Scientist: What stands out at this site on YdfG, the NADP-dependent 3-hydroxy acid dehydrogenase from Fusobacteriaceae?

Colleague: A helical lysine, with a tyrosine and other lysines on one side and a strip of leucines and isoleucines on the other. Every structure and binding outcome we discuss is computed rather than measured.

Scientist: The target sequence is: MKNALITGATSGIGASFARRLGKEKYNLYITGRRVEIIEKLACDLRKKYNIKVTVMLVDFTLPQEVDNFLKKIEMIPFDFLINNVGFGHKKKFFDDTYKKQNEMIEAHIISFCKITHLVSKNMIDNKRGNIINVSSLAGFSPTSFNHLYSATKSFIITFTESLHLELSSFGIRVQVLCPGFTRSDFHNSLDIKEKTFKNRGLIRWMDPDKVTTLSLKSLNKKGGLYIPGLSNKIIYIIVKILPKRLYYFLAKKIKI

The starting 64-residue minibinder is: DEEEILKLLLAAAYEAFEQGMIDEEDEDEFLDILEELYEAFTAMGDDENAEAAKALYEKMAERR

Here is the predicted structure of the unmutated complex.
Amino acid sequence: MKNALITGATSGIGASFARRLGKEKYNLYITGRRVEIIEKLACDLRKKYNIKVTVMLVDFTLPQEVDNFLKKIEMIPFDFLINNVGFGHKKKFFDDTYKKQNEMIEAHIISFCKITHLVSKNMIDNKRGNIINVSSLAGFSPTSFNHLYSATKSFIITFTESLHLELSSFGIRVQVLCPGFTRSDFHNSLDIKEKTFKNRGLIRWMDPDKVTTLSLKSLNKKGGLYIPGLSNKIIYIIVKILPKRLYYFLAKKIKI
Amino acid sequence: DEEEILKLLLAAAYEAFEQGMIDEEDEDEFLDILEELYEAFTAMGDDENAEAAKALYEKMAERR
Repeated sequence: MKNALITGATSGIGASFARRLGKEKYNLYITGRRVEIIEKLACDLRKKYNIKVTVMLVDFTLPQEVDNFLKKIEMIPFDFLINNVGFGHKKKFFDDTYKKQNEMIEAHIISFCKITHLVSKNMIDNKRGNIINVSSLAGFSPTSFNHLYSATKSFIITFTESLHLELSSFGIRVQVLCPGFTRSDFHNSLDIKEKTFKNRGLIRWMDPDKVTTLSLKSLNKKGGLYIPGLSNKIIYIIVKILPKRLYYFLAKKIKI
Repeated sequence: DEEEILKLLLAAAYEAFEQGMIDEEDEDEFLDILEELYEAFTAMGDDENAEAAKALYEKMAERR
């Protein structure tokens, strides 16, 4: 029986991965902070797929809770890891408290690294496993009021590409998933209203189920960087080929 | 202004194709965008970029 760990499982992408892996008969270990939402998800998954679902309530901004969580999972052999904990914090640099900025570093970087290190050790020993680390197009495209979000997402990209290069020889498939805009609870935590979910030219909102379906299909073919959706791929390339001076000029005019 | 945006889109399309980023799920939309670029450049009298869009279209169609 196969085991999967999904962090941030109550978000749109996280919940979608849980349904996909539940359909594939993985026993699921899912994390989140919202008890009613995560317990309902667990109940639905158990009933629909006849699988074991273990709920783990963890605040990944709190180092002690992370350390306790790691102790609880250290003896579990995972066949699939989905790192999907993330939140945004769109504020002017000096308007934000350092405590809030530190929480993003703790969750996006420190907790992410600790979980990946622990879980990948068992995969290396068993010479099999799958890792999908969820980042963002924002990791390639710095904008105003998004310095730490973009920086931490960039960290996840580089870190995961290095793991892909290193772990592929052990039979481990590794992907960094860089979605654009998706409909999820993540955007609700940024206080973004539903009307901002409309498609606007190259900025296209994707259904989380489509994102995760494409992600898993891509992982089965190859590892490394995956950007779901043609328009998001085009945006990525445009950001990459623009001269820096022109990028800065345009980025000042575009507010997301 | 409009032509410069179209040239940027064409350059991005070429690069995405060369990097192998165009999934099977992207193919029809990619071909549609290239046809639209070809028609737009043709209407502007930009024969060089119209021909470039057509050439990429043919490369993508041949790959299918």

How do they meet?

Colleague: The binder's first helix lies along target I237, I238 and I241. The following loop and second helix face that lysine, K233, along with the target's Y226, K217 and L230.

Scientist: What does A16W/M21Y do to the binder?

Colleague: Predicted affinity decreases sharply, and no reliable complex emerges. Binder A16, in the first helix, only grazes target I234 and I237, while loop residue M21 rests against K233, Y236 and I237. Two large rings may crowd this area, though either could be responsible.

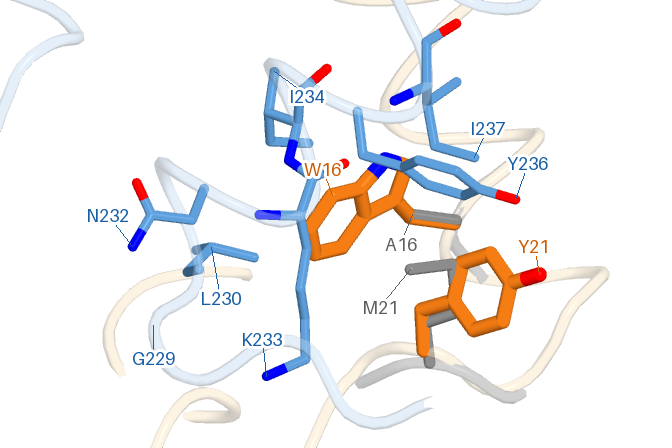
A16W/M21Y is overlaid on the earlier pose near target K233, Y236 and I237, with old side chains gray, new ones orange and target residues blue. The close-ups each come from a single predicted structure, whose polar contacts are dashed; the text follows the consensus of the predictions, so the two can differ.

Scientist: And L8F/A12S, in the first helix?

Colleague: The modelled interaction gets much weaker. Binder F8 keeps the leucine's partners, target I238, I241 and L242, but S12 only skims the isoleucines that alanine sits against. Binder E24 also loses its salt bridge to target K217. A hydroxyl may suit this greasy strip poorly, or the ring may shift the helix.

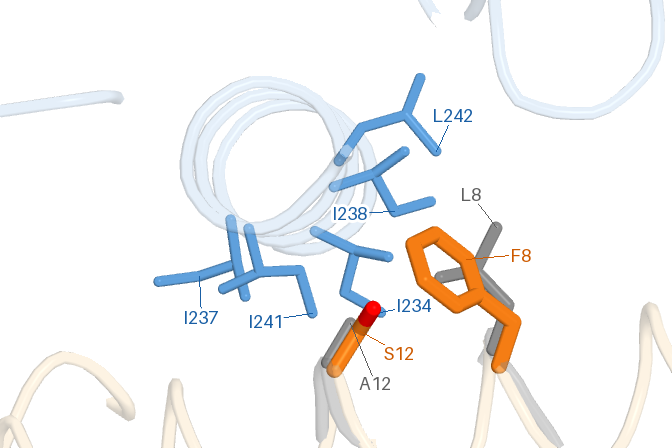
L8F/A12S is shown with target I237, I238, I241 and L242.

Scientist: How about L9G/E29L?

Colleague: That mutant is predicted to be very damaging, with no dependable binding position. Binder L9 lightly touches target L202, I234 and I238, and E29, in the second helix, leans on L230. Glycine could loosen the first helix, while leucine removes a charge, but I can't separate the effects.

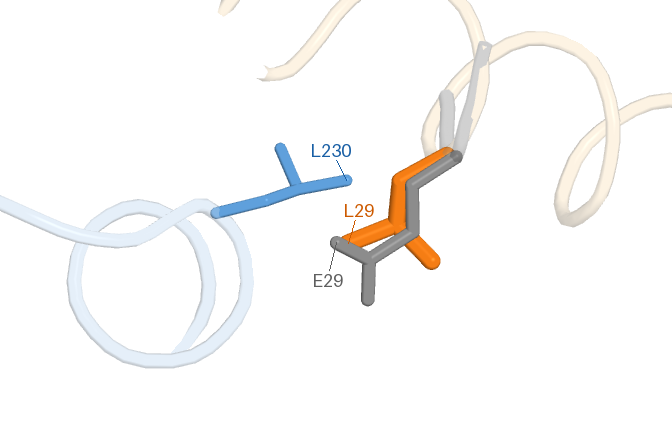
E29L is superimposed on the earlier pose beside target L230.

Scientist: What happens with A11R/A16L?

Colleague: Computed binding goes up, and this becomes the current lead. Both alanines make only glancing contact. Now binder R11 lies against target I241, and L16 nestles among K233, I234 and I237, though M21 loses touch with I237. Leucine and arginine's long hydrocarbon stem plausibly cover surface that methyl groups leave bare. Either or both may account for the gain.

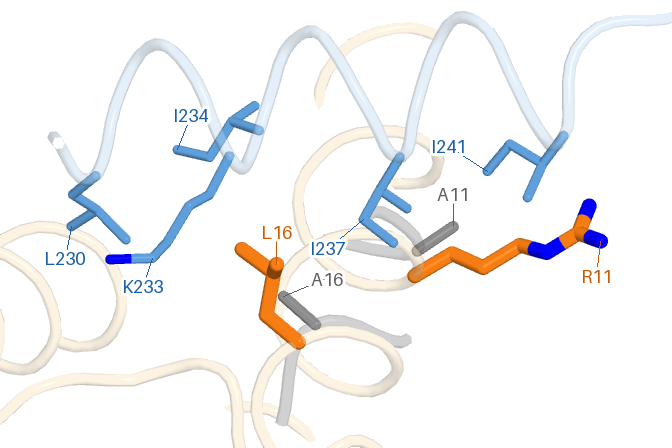
A11R/A16L is shown with target K233, I234, I237 and I241.

Scientist: Building on that, what about E25V/F30M in the second helix?

Colleague: It is predicted to bind more weakly than the current lead. Binder V25 still meets target L214 but cannot form the glutamate's salt bridge with K217. M30 contacts target L230, as phenylalanine does. The missing charge pair is the more visible explanation.

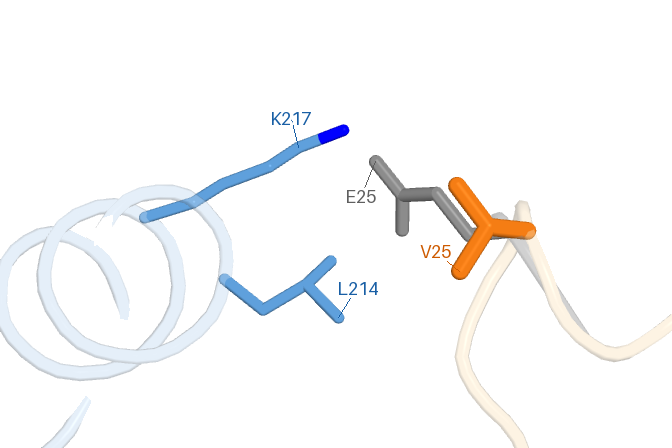
E25V is shown beside target L214 and K217.

Scientist: And M21Q/D23Y, in the loop?

Colleague: Computed binding goes down steeply. Binder M21 lies against target K233 and Y236, with a backbone hydrogen bond to K233, whereas Q21 hardly engages. Binder D23 hydrogen-bonds to target Y226 and pairs with K233; Y23 touches both, and K222, but makes neither bond. A new hydrogen bond from binder E25 to Y226 apparently cannot compensate.

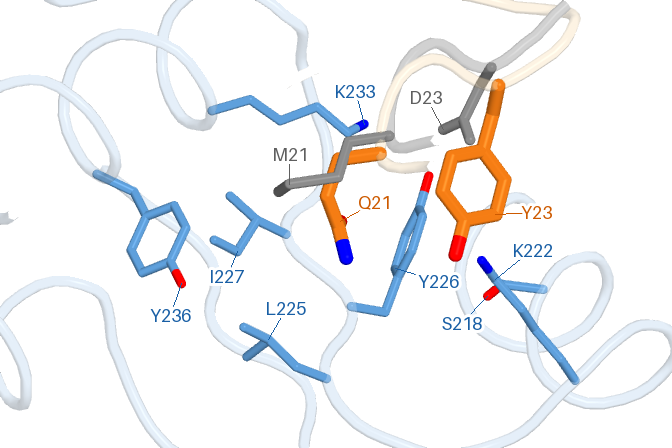
M21Q/D23Y is shown with target K222, Y226, K233 and Y236.

Scientist: What does E15D/D23A give?

Colleague: A much weaker modelled interaction. Binder D15 retains the glutamate's contact with target I237, but A23 gives up both the Y226 hydrogen bond and the K233 salt bridge. Binder M21 also slips off K233, while E25 again bonds to Y226. Both replacements of D23 accompany large losses, suggesting its carboxylate matters, although neither comes alone.

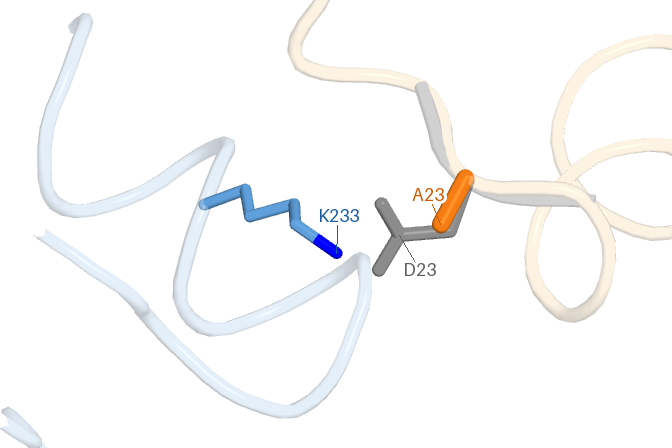
D23A is shown near target K233, with the old binder laid onto the new pose.

Scientist: How does E3K/A13L fare?

Colleague: Predicted affinity increases, so both edits join the current lead. Binder position 3 stays clear of the target either way. A13 has no lasting contact, but L13 reaches target I234, as does binder L9 now. Binder E29 gains a salt bridge to target R204, while M21 loses its packing against K233. Fuller burial of I234 is a plausible cause, though K3 could contribute indirectly.

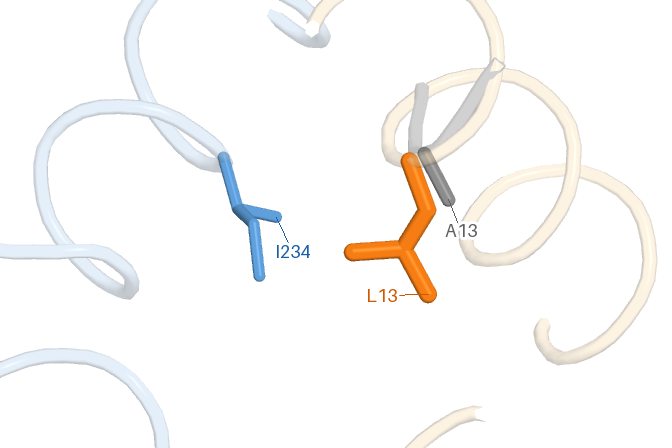
A13L is shown next to target I234.

Scientist: And I33Y/E36G, further along the second helix?

Colleague: They are predicted to be tolerated, with no real gain, so the current lead stays. Binder Y33 settles against target L230 and I234, which isoleucine only brushes, and position 36 makes no stable contact either way. Glycine's cost to the helix might offset the added packing, but the contacts don't settle that.

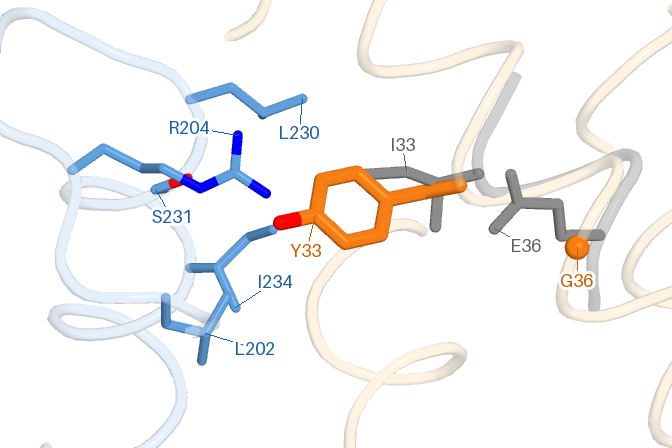
I33Y/E36G is shown with target R204, L230 and I234.

Scientist: What about L8Q/E29K?

Colleague: The mutant is predicted to bind far more weakly. Binder L8 covers target I238 and I241, whereas polar Q8 scarcely reaches I241. K29 still rests on target L230 but puts a positive charge beside R204, where glutamate makes a salt bridge. Lost hydrophobic contact and repulsion could both contribute.

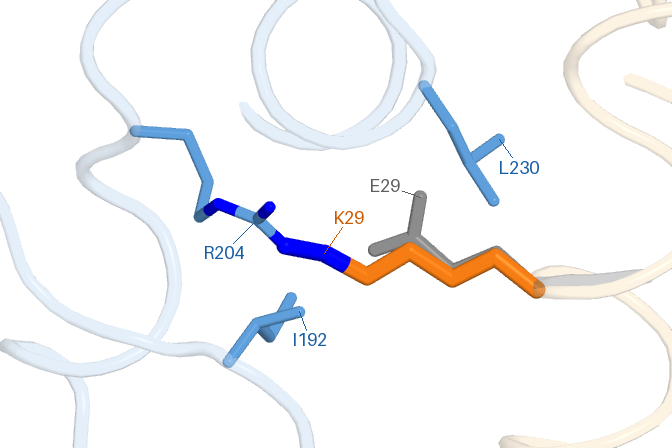
E29K is shown near target R204 and L230, with the old binder placed on the new pose.

Scientist: And E15Q/D46E?

Colleague: Computed binding is essentially unchanged, and neither edit is kept. Binder Q15 lies against target I237 just as glutamate does, so that contact probably needs no charge. Position 46, in a loop, remains off the interface.

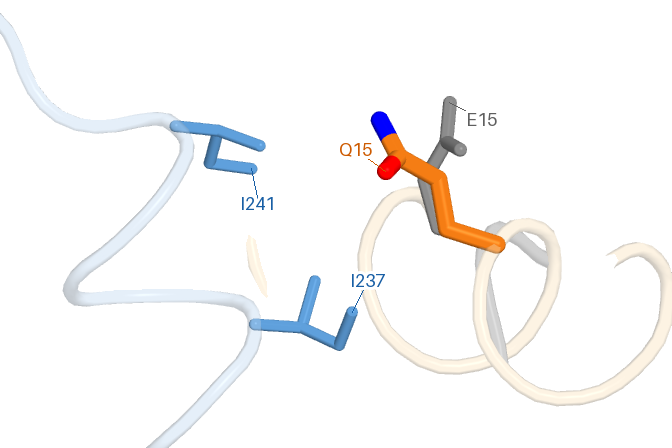
E15Q is shown beside target I237 and I241.

Scientist: What comes of D26F/M60L?

Colleague: Predicted affinity decreases drastically, and the binder's placement becomes uncertain. Binder D26, in the second helix, pairs with target K233, touches L230 and hydrogen-bonds to its backbone. Phenylalanine's ring can supply neither polar bond. Binder M60, in the third helix, has no steady target contact, so I suspect D26F, without excluding an effect of M60L on the fold.

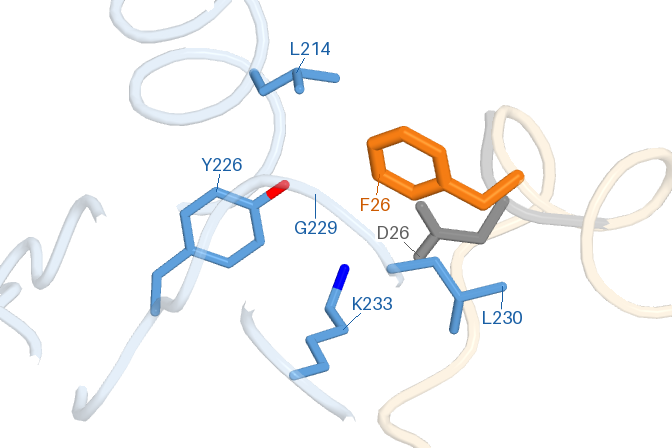
D26F is overlaid on the earlier pose near target Y226, L230 and K233.

Scientist: How about L16Y/E25V?

Colleague: That pair is predicted to be severely damaging, leaving no trustworthy complex. It replaces binder L16, seated among target K233, I234 and I237, and removes E25's salt bridge to K217. The earlier E25V mutant still docks, so tyrosine probably adds trouble. Together with A16W, this hints that position 16 has room for leucine but not a large ring.

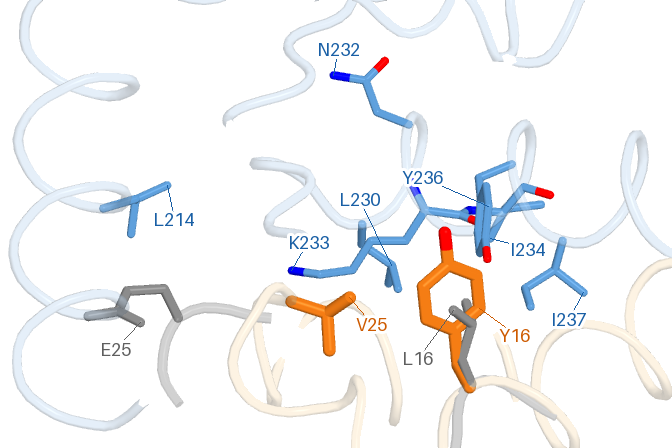
L16Y/E25V is superimposed on the earlier pose with target L214, K233, I234 and I237.

Scientist: And E25F/F30M?

Colleague: Computed binding goes down a long way, with no convincing arrangement of the chains. In the current lead, binder E25 lies along target L214 and K217, pairing with the lysine, and F30 touches L230. Against E25V/F30M, which still docks, phenylalanine at 25 may add crowding to the lost charge, though the parent designs differ.

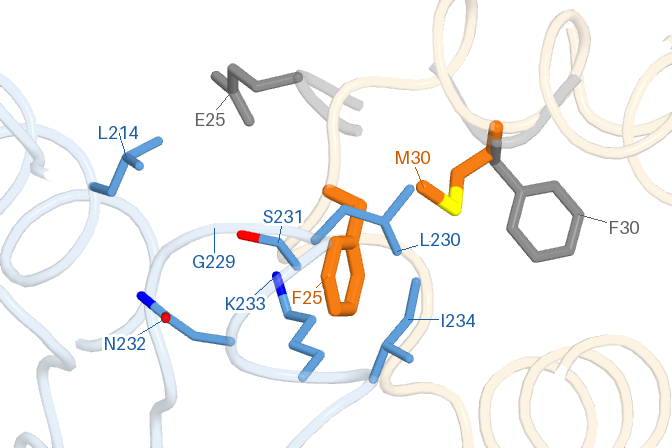
E25F/F30M is laid onto the earlier pose near target L214 and L230.

Scientist: What does Q19N/E25D do?

Colleague: Predicted affinity holds about level, so the current lead stands. Binder N19, in the first helix, drops the glutamine's faint contact with target I237. D25 keeps the L214 contact and the K217 salt bridge, suggesting that charge matters more than length here. Binder E29's bridge to target R204 disappears without evident cost.

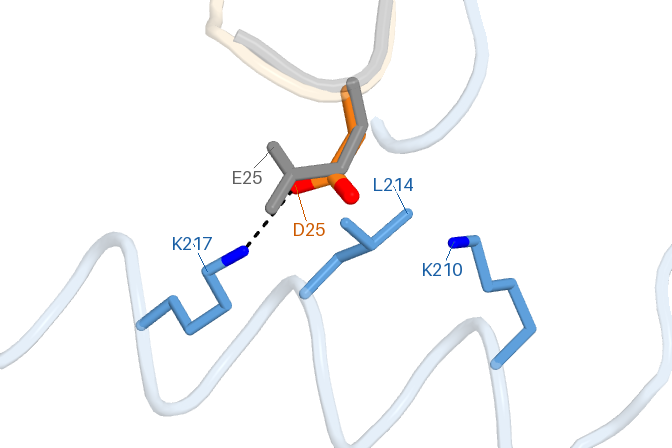
E25D is shown with target K210, L214 and K217.

Scientist: And E29Q/F30M?

Colleague: The modelled interaction stays about as strong, and the edits are not carried forward. Binder Q29 keeps target L230 but loses the R204 bridge, while M30 touches L230 more lightly than phenylalanine. That bridge therefore seems dispensable. F30M looks harmless here too, which points to position 25 in the earlier mutants containing it.

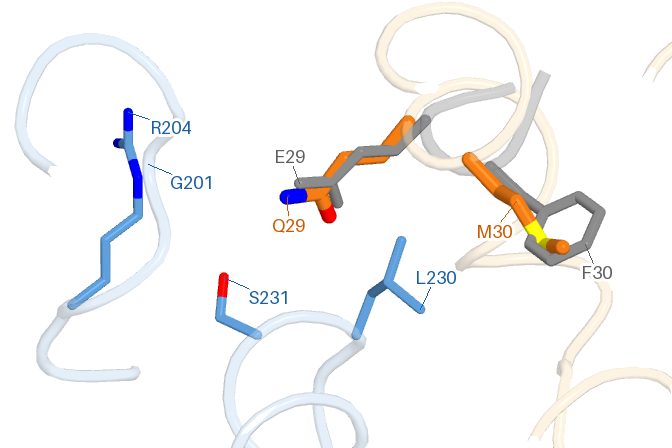
E29Q/F30M is shown beside target R204 and L230.

Scientist: Which design comes out best overall?

Colleague: The one carrying E3K/A11R/A13L/A16L, which is predicted to bind much more tightly than the start, with a confidently modelled interface. Its sequence is: DEKEILKLLLRALYELFEQGMIDEEDEDEFLDILEELYEAFTAMGDDENAEAAKALYEKMAERR

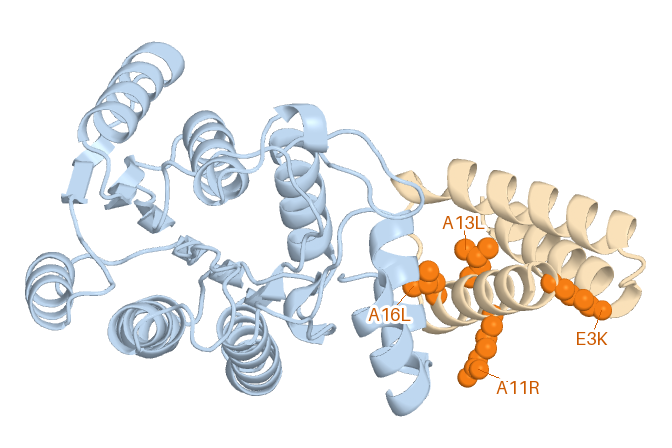
The final complex is shown with the target pale blue, the binder pale orange and the side chains that differ from the start as orange spheres.

Scientist: So what does this target want from a binder?

Colleague: The predictions favor hydrophobic coverage beside a cluster of acids, though paired edits leave individual roles inferred. On the first helix, they favor leucines at binder positions 8, 9, 13 and 16, alanine at 12 and arginine's long stem at 11, covering target I234, I237, I238 and I241. In the loop, binder M21 rests on target Y236.

They also favor binder D23 and D26 around target K233, bonded to Y226 and the L230 backbone respectively, and either acid at 25 for target K217, which binder E24 also engages. Binder positions 15, 29 and 30 accept glutamine, glutamine and methionine respectively.

The predictions disfavor mutants with large rings at binder 16, 21, 23, 25 or 26, polar residues at 8 or 12, glycine at 9, a positive charge facing target R204, or the loss of an acid at binder 23, 25 or 26.